# Tuning a nanobody against a DUF4248 domain: an edit-by-edit walkthrough

Target, a bacterial DUF4248 domain-containing protein: MENSLNQNKVWGWGELALMYFPNISQKSATMQLLKWIRVSDELVGQLEKSGWHPGKKYLTPRQKDYIVGHLGEP

Starting binder, a nanobody (VHH): QVQLQESGGGLVQAGGSLRLSCAGSGRTDSINSMAWFRQAPGKEREFVSSIIVPTGRTVYRDSVKGRFTIARDNAANAVYLQMNSLKPEDTAVYYCAAYDDSTDELYWGQGTQVTVSS

Backbone model:
Amino acid sequence: MENSLNQNKVWGWGELALMYFPNISQKSATMQLLKWIRVSDELVGQLEKSGWHPGKKYLTPRQKDYIVGHLGEP
Amino acid sequence: QVQLQESGGGLVQAGGSLRLSCAGSGRTDSINSMAWFRQAPGKEREFVSSIIVPTGRTVYRDSVKGRFTIARDNAANAVYLQMNSLKPEDTAVYYCAAYDDSTDELYWGQGTQVTVSS
Repeated sequence: MENSLNQNKVWGWGELALMYFPNISQKSATMQLLKWIRVSDELVGQLEKSGWHPGKKYLTPRQKDYIVGHLGEP
Repeated sequence: QVQLQESGGGLVQAGGSLRLSCAGSGRTDSINSMAWFRQAPGKEREFVSSIIVPTGRTVYRDSVKGRFTIARDNAANAVYLQMNSLKPEDTAVYYCAAYDDSTDELYWGQGTQVTVSS
């Protein structure tokens, strides 16, 4: 069970991808999530400005919130 | 390569409903997910909803939750978007997309126009 203090959790990139695309390999899930993200120049810009790029293993809470704000809750 | 064709767009009054269809043909056996995006004039294409082919799991942009429903045909080549309680801000060209797991590529339809009048 996720605890009530988890709103500032540092998320694994693969962890978030598997929440959007469960029951497949983490590699496939991350490739799909990246393709969905890259459709939006605004989202890419928000992520890049905040220091995230392909290859980073972790997301800050703000980076996770950018993704969820554009794609909806997984 | 998968080919995608949208249909079902049109003009509808605010509060109304519309059902979009996306038919897939060609190579479809490695499609892992299908999605709807939309693009309003002067804006970038934005995510609306997706469905994971193996599991049926769905995701929705927050602004359409509770109003739109994505569903997939048992034939595995088609996806639908039921749009209820339509608002003028839903006016856009709606695009179907499919992710091919074997090529790691997104494939797009040509789009179908939805216009919601107030």

Numbering is sequential along each chain as shown, so the binder's numbers follow no antibody scheme. Every structure and every binding outcome below is computed, not measured.

The target's site combines helix residues (M19, Y20, K27, S28, M31, Q32, K35, W36, V39) with loop residues (F21, P22, N23, I24, S40) and a tail around G72 to P74. It offers greasy patches, exposed lysines and a few polar groups.

In the starting design, CDR3 covers the helix: Y99 lies against the target's Q32 and K35, L106 against K35 and W36, and E105 forms a salt bridge with K35. CDR1 meets I24 and Q32, while CDR2 reaches F21, N23 and the tail. Framework residues F37, R45 and W108 rest against V39, and E44 hydrogen-bonds to S40. Each trial below changes the incumbent, the best design so far.

## L106→F

L106 sits in CDR3, its greasy side chain against the target's K35 and W36. This edit swaps it for a larger, aromatic one. A large loss in predicted affinity follows, and the incumbent stays. The model finds no reliable placement for the variant, so there are no new contacts to read. Phenylalanine's extra bulk may be too much for this spot.

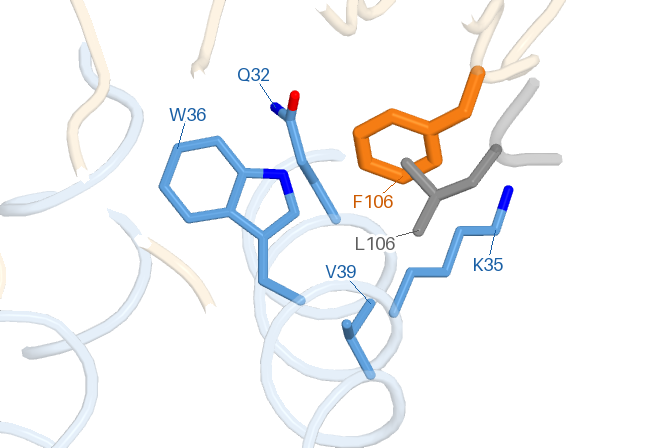
Close-up of L106→F near the target's Q32, K35, W36 and V39, with the old side chain gray, the new one orange and the target's residues blue. Only one of the repeated predictions is pictured each time, with dashes for its possible hydrogen bonds; some don't hold up in repeat predictions, and the text doesn't count them.

## Y99→K

Y99, also in CDR3, lies against the target's Q32 and K35. The edit puts a lysine there. It is predicted to weaken binding greatly, so the incumbent is kept. Again the modelled interface is too uncertain to interpret. Lysine loses the aromatic ring and brings a positive charge towards K35, which probably repels it.

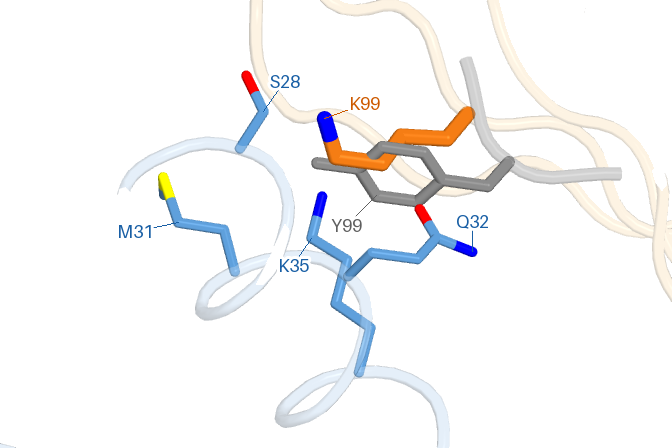
Close-up of Y99→K with the target's S28, M31, Q32 and K35.

## D104→E

D104 in CDR3 touches the target's M31, and its backbone hydrogen-bonds to K35. Glutamate keeps the negative charge on a longer side chain. This edit is predicted to strengthen binding, and the design carrying E104 becomes the incumbent. E104 now forms a salt bridge with the target's K27 while still touching M31, and Y99 gains contact with M31 too. The extra length likely helps the acid meet K27.

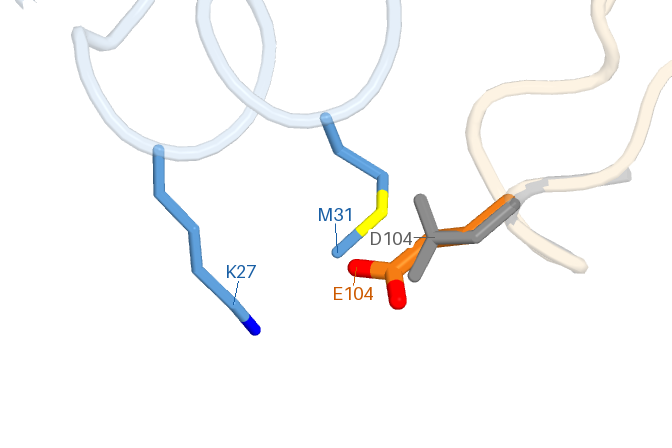
Close-up of D104→E with the target's K27 and M31.

## S50→D

S50 is a small CDR2 residue resting against the target's W36. The edit introduces an acid. Predicted affinity falls sharply, and the design with E104 remains the incumbent. No dependable interface emerges for D50. A plausible reason is that a charge is poorly placed beside a large aromatic surface.

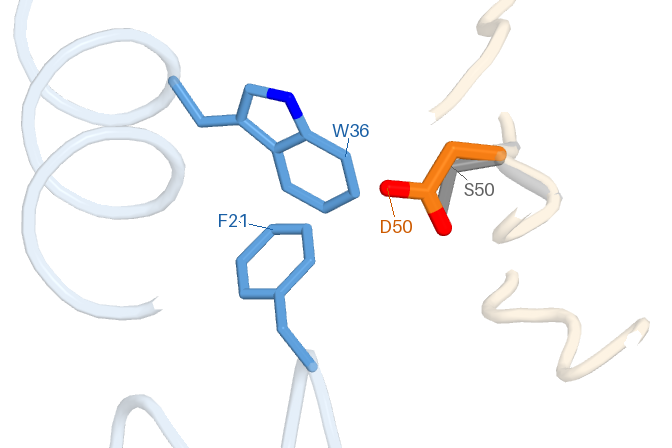
Close-up of S50→D, the variant laid onto the earlier design's pose, with the target's F21 and W36.

## Y99→H

In the incumbent, Y99 touches the target's M31 and Q32. Histidine is still aromatic, but smaller and more polar. The result is another large predicted loss, and the edit is dropped. H99 keeps only Q32. Nearby, the binder's N32 loses its contact with the target's Q32, E104 leaves M31, and E105 loses its salt bridge with K35, although E104's backbone gains a hydrogen bond to K35. The smaller ring probably covers the helix less well.

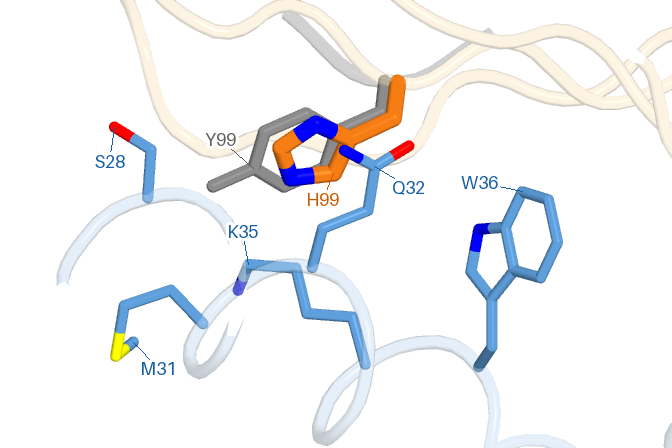
Close-up of Y99→H with the target's S28, M31, Q32, K35 and W36.

## S33→E + I52→R

S33 in CDR1 hydrogen-bonds to the target's Q32, and I52 in CDR2 lies against F21. Both are replaced at once by longer, charged residues. Binding is predicted to weaken greatly, and the incumbent holds. The modelled pose is not reliable enough to show what either new residue does. Charge and bulk may suit this partly greasy area badly, but the trial cannot say which edit does the harm.

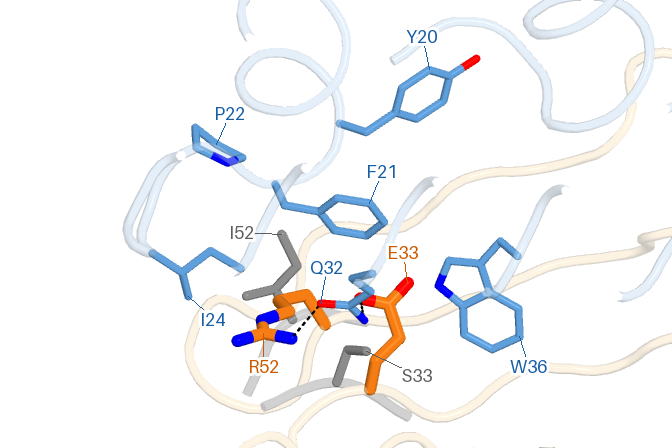
Close-up of S33→E and I52→R with the target's Y20, F21, P22, I24, Q32 and W36.

## Y99→Q

Y99 still touches the target's M31 and Q32. Glutamine is polar, uncharged and not aromatic. Predicted affinity drops by a wide margin, so Y99 stays in the incumbent. Q99 reaches Q32 alone. The binder also loses D101's hydrogen bond to S28, E105's salt bridge with K35 and L106's contact with W36. Losing the broad ring likely costs contact that glutamine cannot replace.

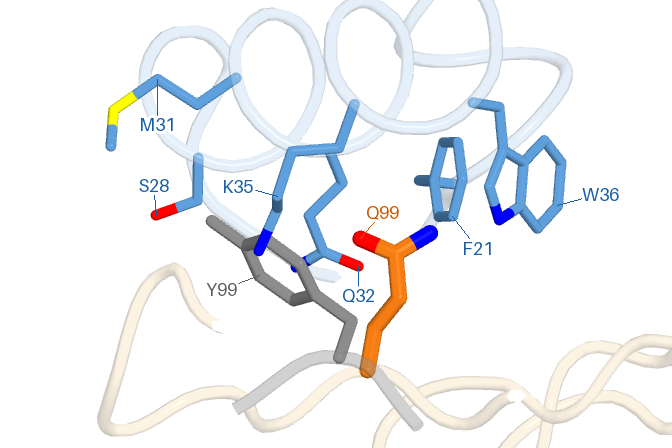
Close-up of Y99→Q with the target's F21, S28, M31, Q32, K35 and W36.

## T55→D

T55 in CDR2 rests against the target's N23. The edit exchanges a small polar residue for an acid. There is a predicted gain, and D55 joins E104 in the new incumbent. D55 now hydrogen-bonds to N23, while Y99 no longer touches M31. An acid is a natural hydrogen-bonding partner for asparagine, which may explain the gain.

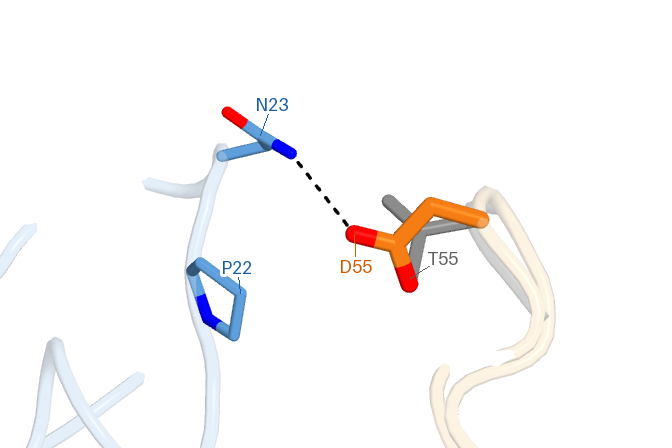
Close-up of T55→D with the target's P22 and N23.

## Y99→P + E104→N

Y99 now lies against the target's Q32 and K35, while E104 holds its salt bridge with K27 and touches M31. The pair of edits removes both the aromatic ring and the acid. It brings a large predicted loss, leaving the incumbent unchanged. P99 touches only Q32, and N104 comes only loosely near K35. The binder's N32 loses its hydrogen bond to the target's Q32, and E105 its salt bridge with K35. Uncharged asparagine cannot replace E104's salt bridge, but the two edits' shares are not separated.

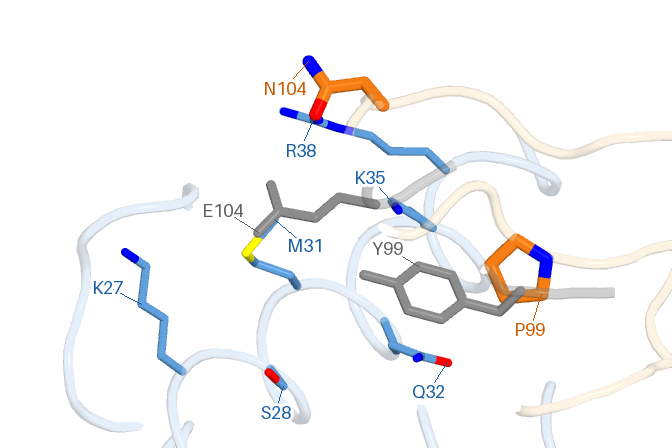
Close-up of Y99→P and E104→N with the target's K27, S28, M31, Q32, K35 and R38.

## N32→L

The binder's N32, in CDR1, touches the target's I24 and hydrogen-bonds to its Q32. Leucine is greasy and cannot make that bond. Predicted affinity is essentially unchanged, and the incumbent keeps N32. L32 stays against I24. Elsewhere, I52 gains P22 and Y99 regains M31, while V59 loses G72. Greasy contact may offset the lost hydrogen bond.

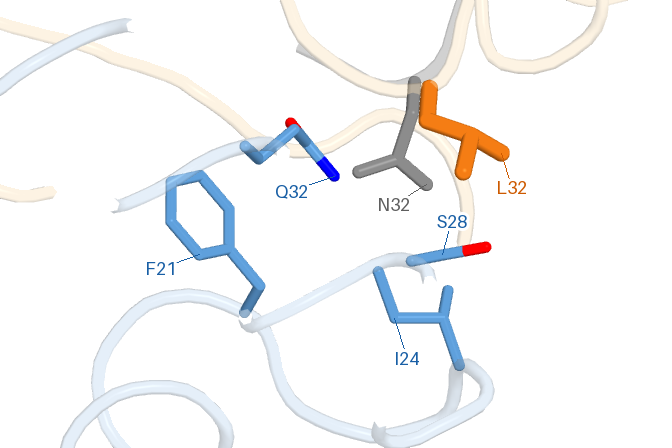
Close-up of N32→L with the target's F21, I24, S28 and Q32.

## Y99→Q, with D55 in place

The same edit as before now meets an incumbent that also carries D55, where Y99 touches the target's Q32 and K35. Binding is again predicted to be much weaker, and the edit is not kept. Q99 touches only Q32. D101 gains a hydrogen bond to Q32 and T103's backbone one to K35, but the binder's N32 loses I24, S33 loses its bond to Q32, and E104 loses M31. The new polar contacts apparently do not make up for the missing ring.

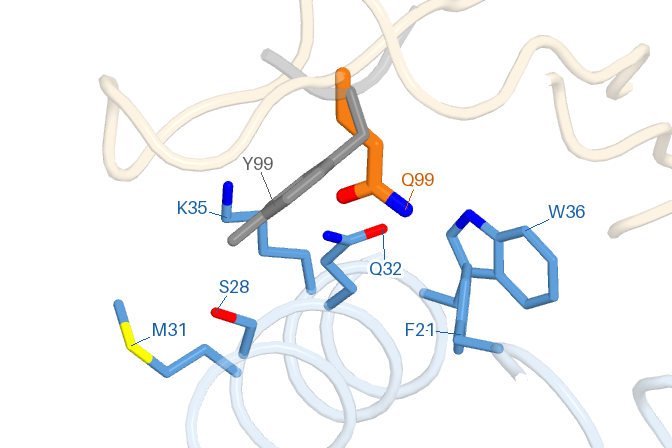
Close-up of Y99→Q in the incumbent with D55, showing the target's F21, S28, M31, Q32, K35 and W36.

## R57→M

R57 in CDR2 lies against the target's P22 in the incumbent. Methionine is also long, but uncharged and greasy. The edit is predicted to weaken binding severely, so R57 remains. The model gives no trustworthy interface for M57. This position may need a side chain that can hydrogen-bond, which methionine lacks.

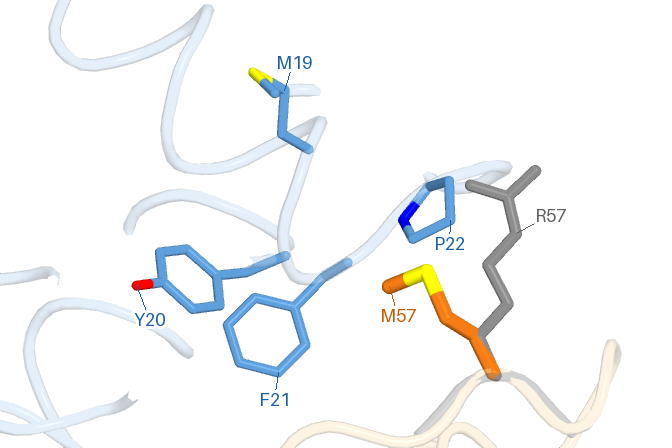
Close-up of R57→M, the variant laid onto the earlier design's pose, with the target's M19, Y20, F21 and P22.

## D101→E + L106→S

D101 in CDR3 hydrogen-bonds to the target's S28, and L106 covers K35 and W36. The first edit lengthens an acid; the second replaces a greasy residue with a small polar one. Predicted affinity falls, clearly though less drastically than in many trials above, and the incumbent stands. E101 keeps the bond to S28 and touches it more closely, while S106 is left with only slight contact with K35 and W36. V59 also loses G72, and E104 loses M31. The lost greasy surface at 106 is a likely cause, though the edits were not tested apart.

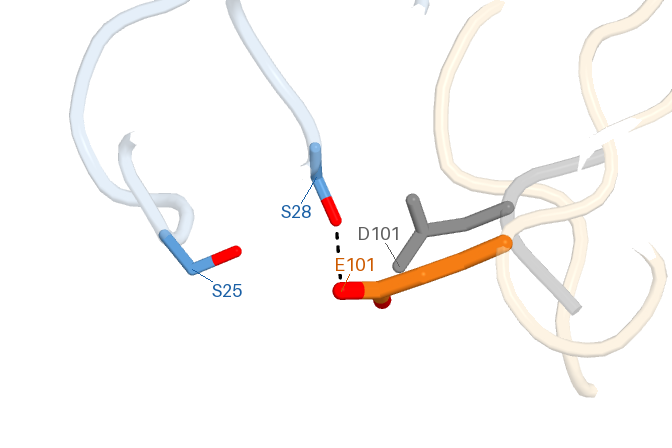
Close-up of D101→E with the target's S25 and S28.

## P54→S

P54 in CDR2 has no steady contact with the target. Serine is smaller and more polar. The prediction barely moves, and the incumbent stays as it is. S54 makes no steady contact either, which fits a position outside the working interface.

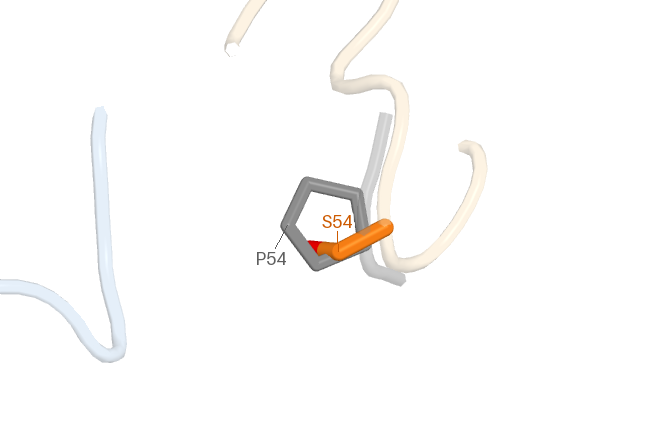
Close-up of P54→S, where no target residue is close enough to be drawn.

## I52→T + R57→H

I52 lies against the target's F21, and R57 against P22. Threonine is smaller and more polar than isoleucine; histidine is shorter than arginine but can still hydrogen-bond. Together they are predicted to strengthen binding, and both enter the incumbent. H57 hydrogen-bonds to the backbone of M19 and keeps P22, while T52 sits only loosely near Y20, F21 and P22. Y99 regains M31, but the binder's N32 loses I24 and its bond to the target's Q32, and V59 loses G72. H57's new bond is a plausible source of the gain, but the pair was tested only together.

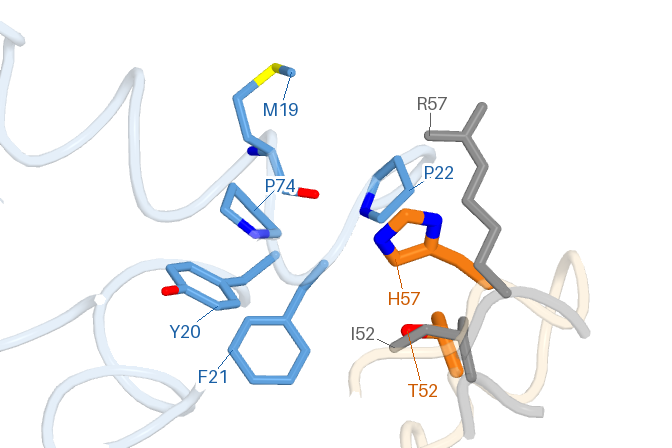
Close-up of I52→T and R57→H with the target's M19, Y20, F21, P22 and P74.

## N32→M

The binder's N32 now has only loose contact with the target's I24, S28 and Q32. Methionine is longer and greasy. Predicted binding stays level, so the incumbent keeps N32. M32 settles against I24, yet this added greasy contact brings no clear benefit.

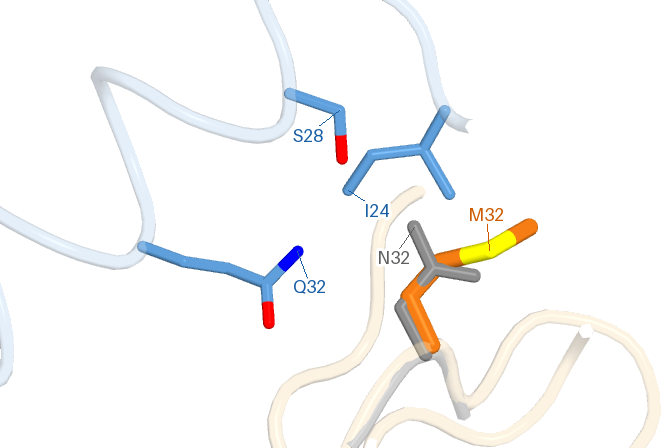
Close-up of N32→M with the target's I24, S28 and Q32.

## The final design

The best design carries D104→E, T55→D, I52→T and R57→H, and is predicted to bind far better than the start.

Final binder: QVQLQESGGGLVQAGGSLRLSCAGSGRTDSINSMAWFRQAPGKEREFVSSITVPDGHTVYRDSVKGRFTIARDNAANAVYLQMNSLKPEDTAVYYCAAYDDSTEELYWGQGTQVTVSS

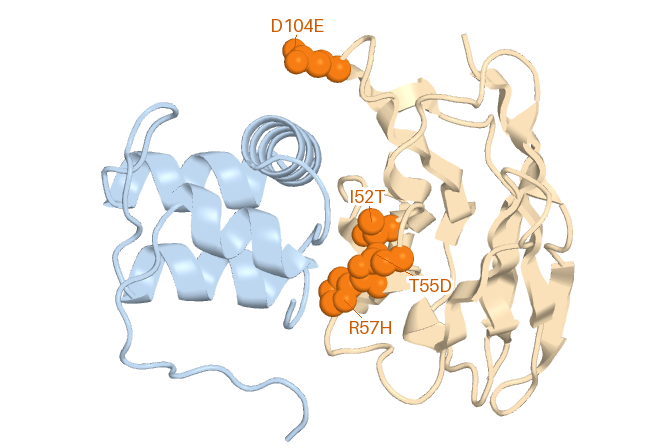
The whole final complex, with the target pale blue, the binder pale orange and the side chains that differ from the start shown as orange spheres.

## What this target wants from a binder

The predictions favor a CDR3 that lays greasy and aromatic surface on the helix and places acids by its lysines. Position 99 is the clearest case: tyrosine touches M31, Q32 and K35 in the final model, and lysine, histidine and glutamine each bring a large predicted loss alone, as does proline alongside a second edit. At 106, leucine looks well sized for K35 and W36; phenylalanine fares much worse, and serine does worse in a paired trial. Glutamate suits 104, where it reaches K27, and E105 pairs with K35, though 105 was never edited.

In CDR2, the predictions favor an acid at 55 facing N23, and a hydrogen-bonding side chain at 57, where histidine does well beside T52 and methionine does badly. Position 50 is best kept small and uncharged near W36. Avoiding charge at 33 and 52 seems prudent, but rests on one paired trial.

Positions 32 and 54 appear tolerant of the changes tried, so they offer little predicted gain so far. The framework contacts with V39 and S40 persist in the final model but remain untested; E44 also sits near the like-charged D41 and E42, a possible weak point.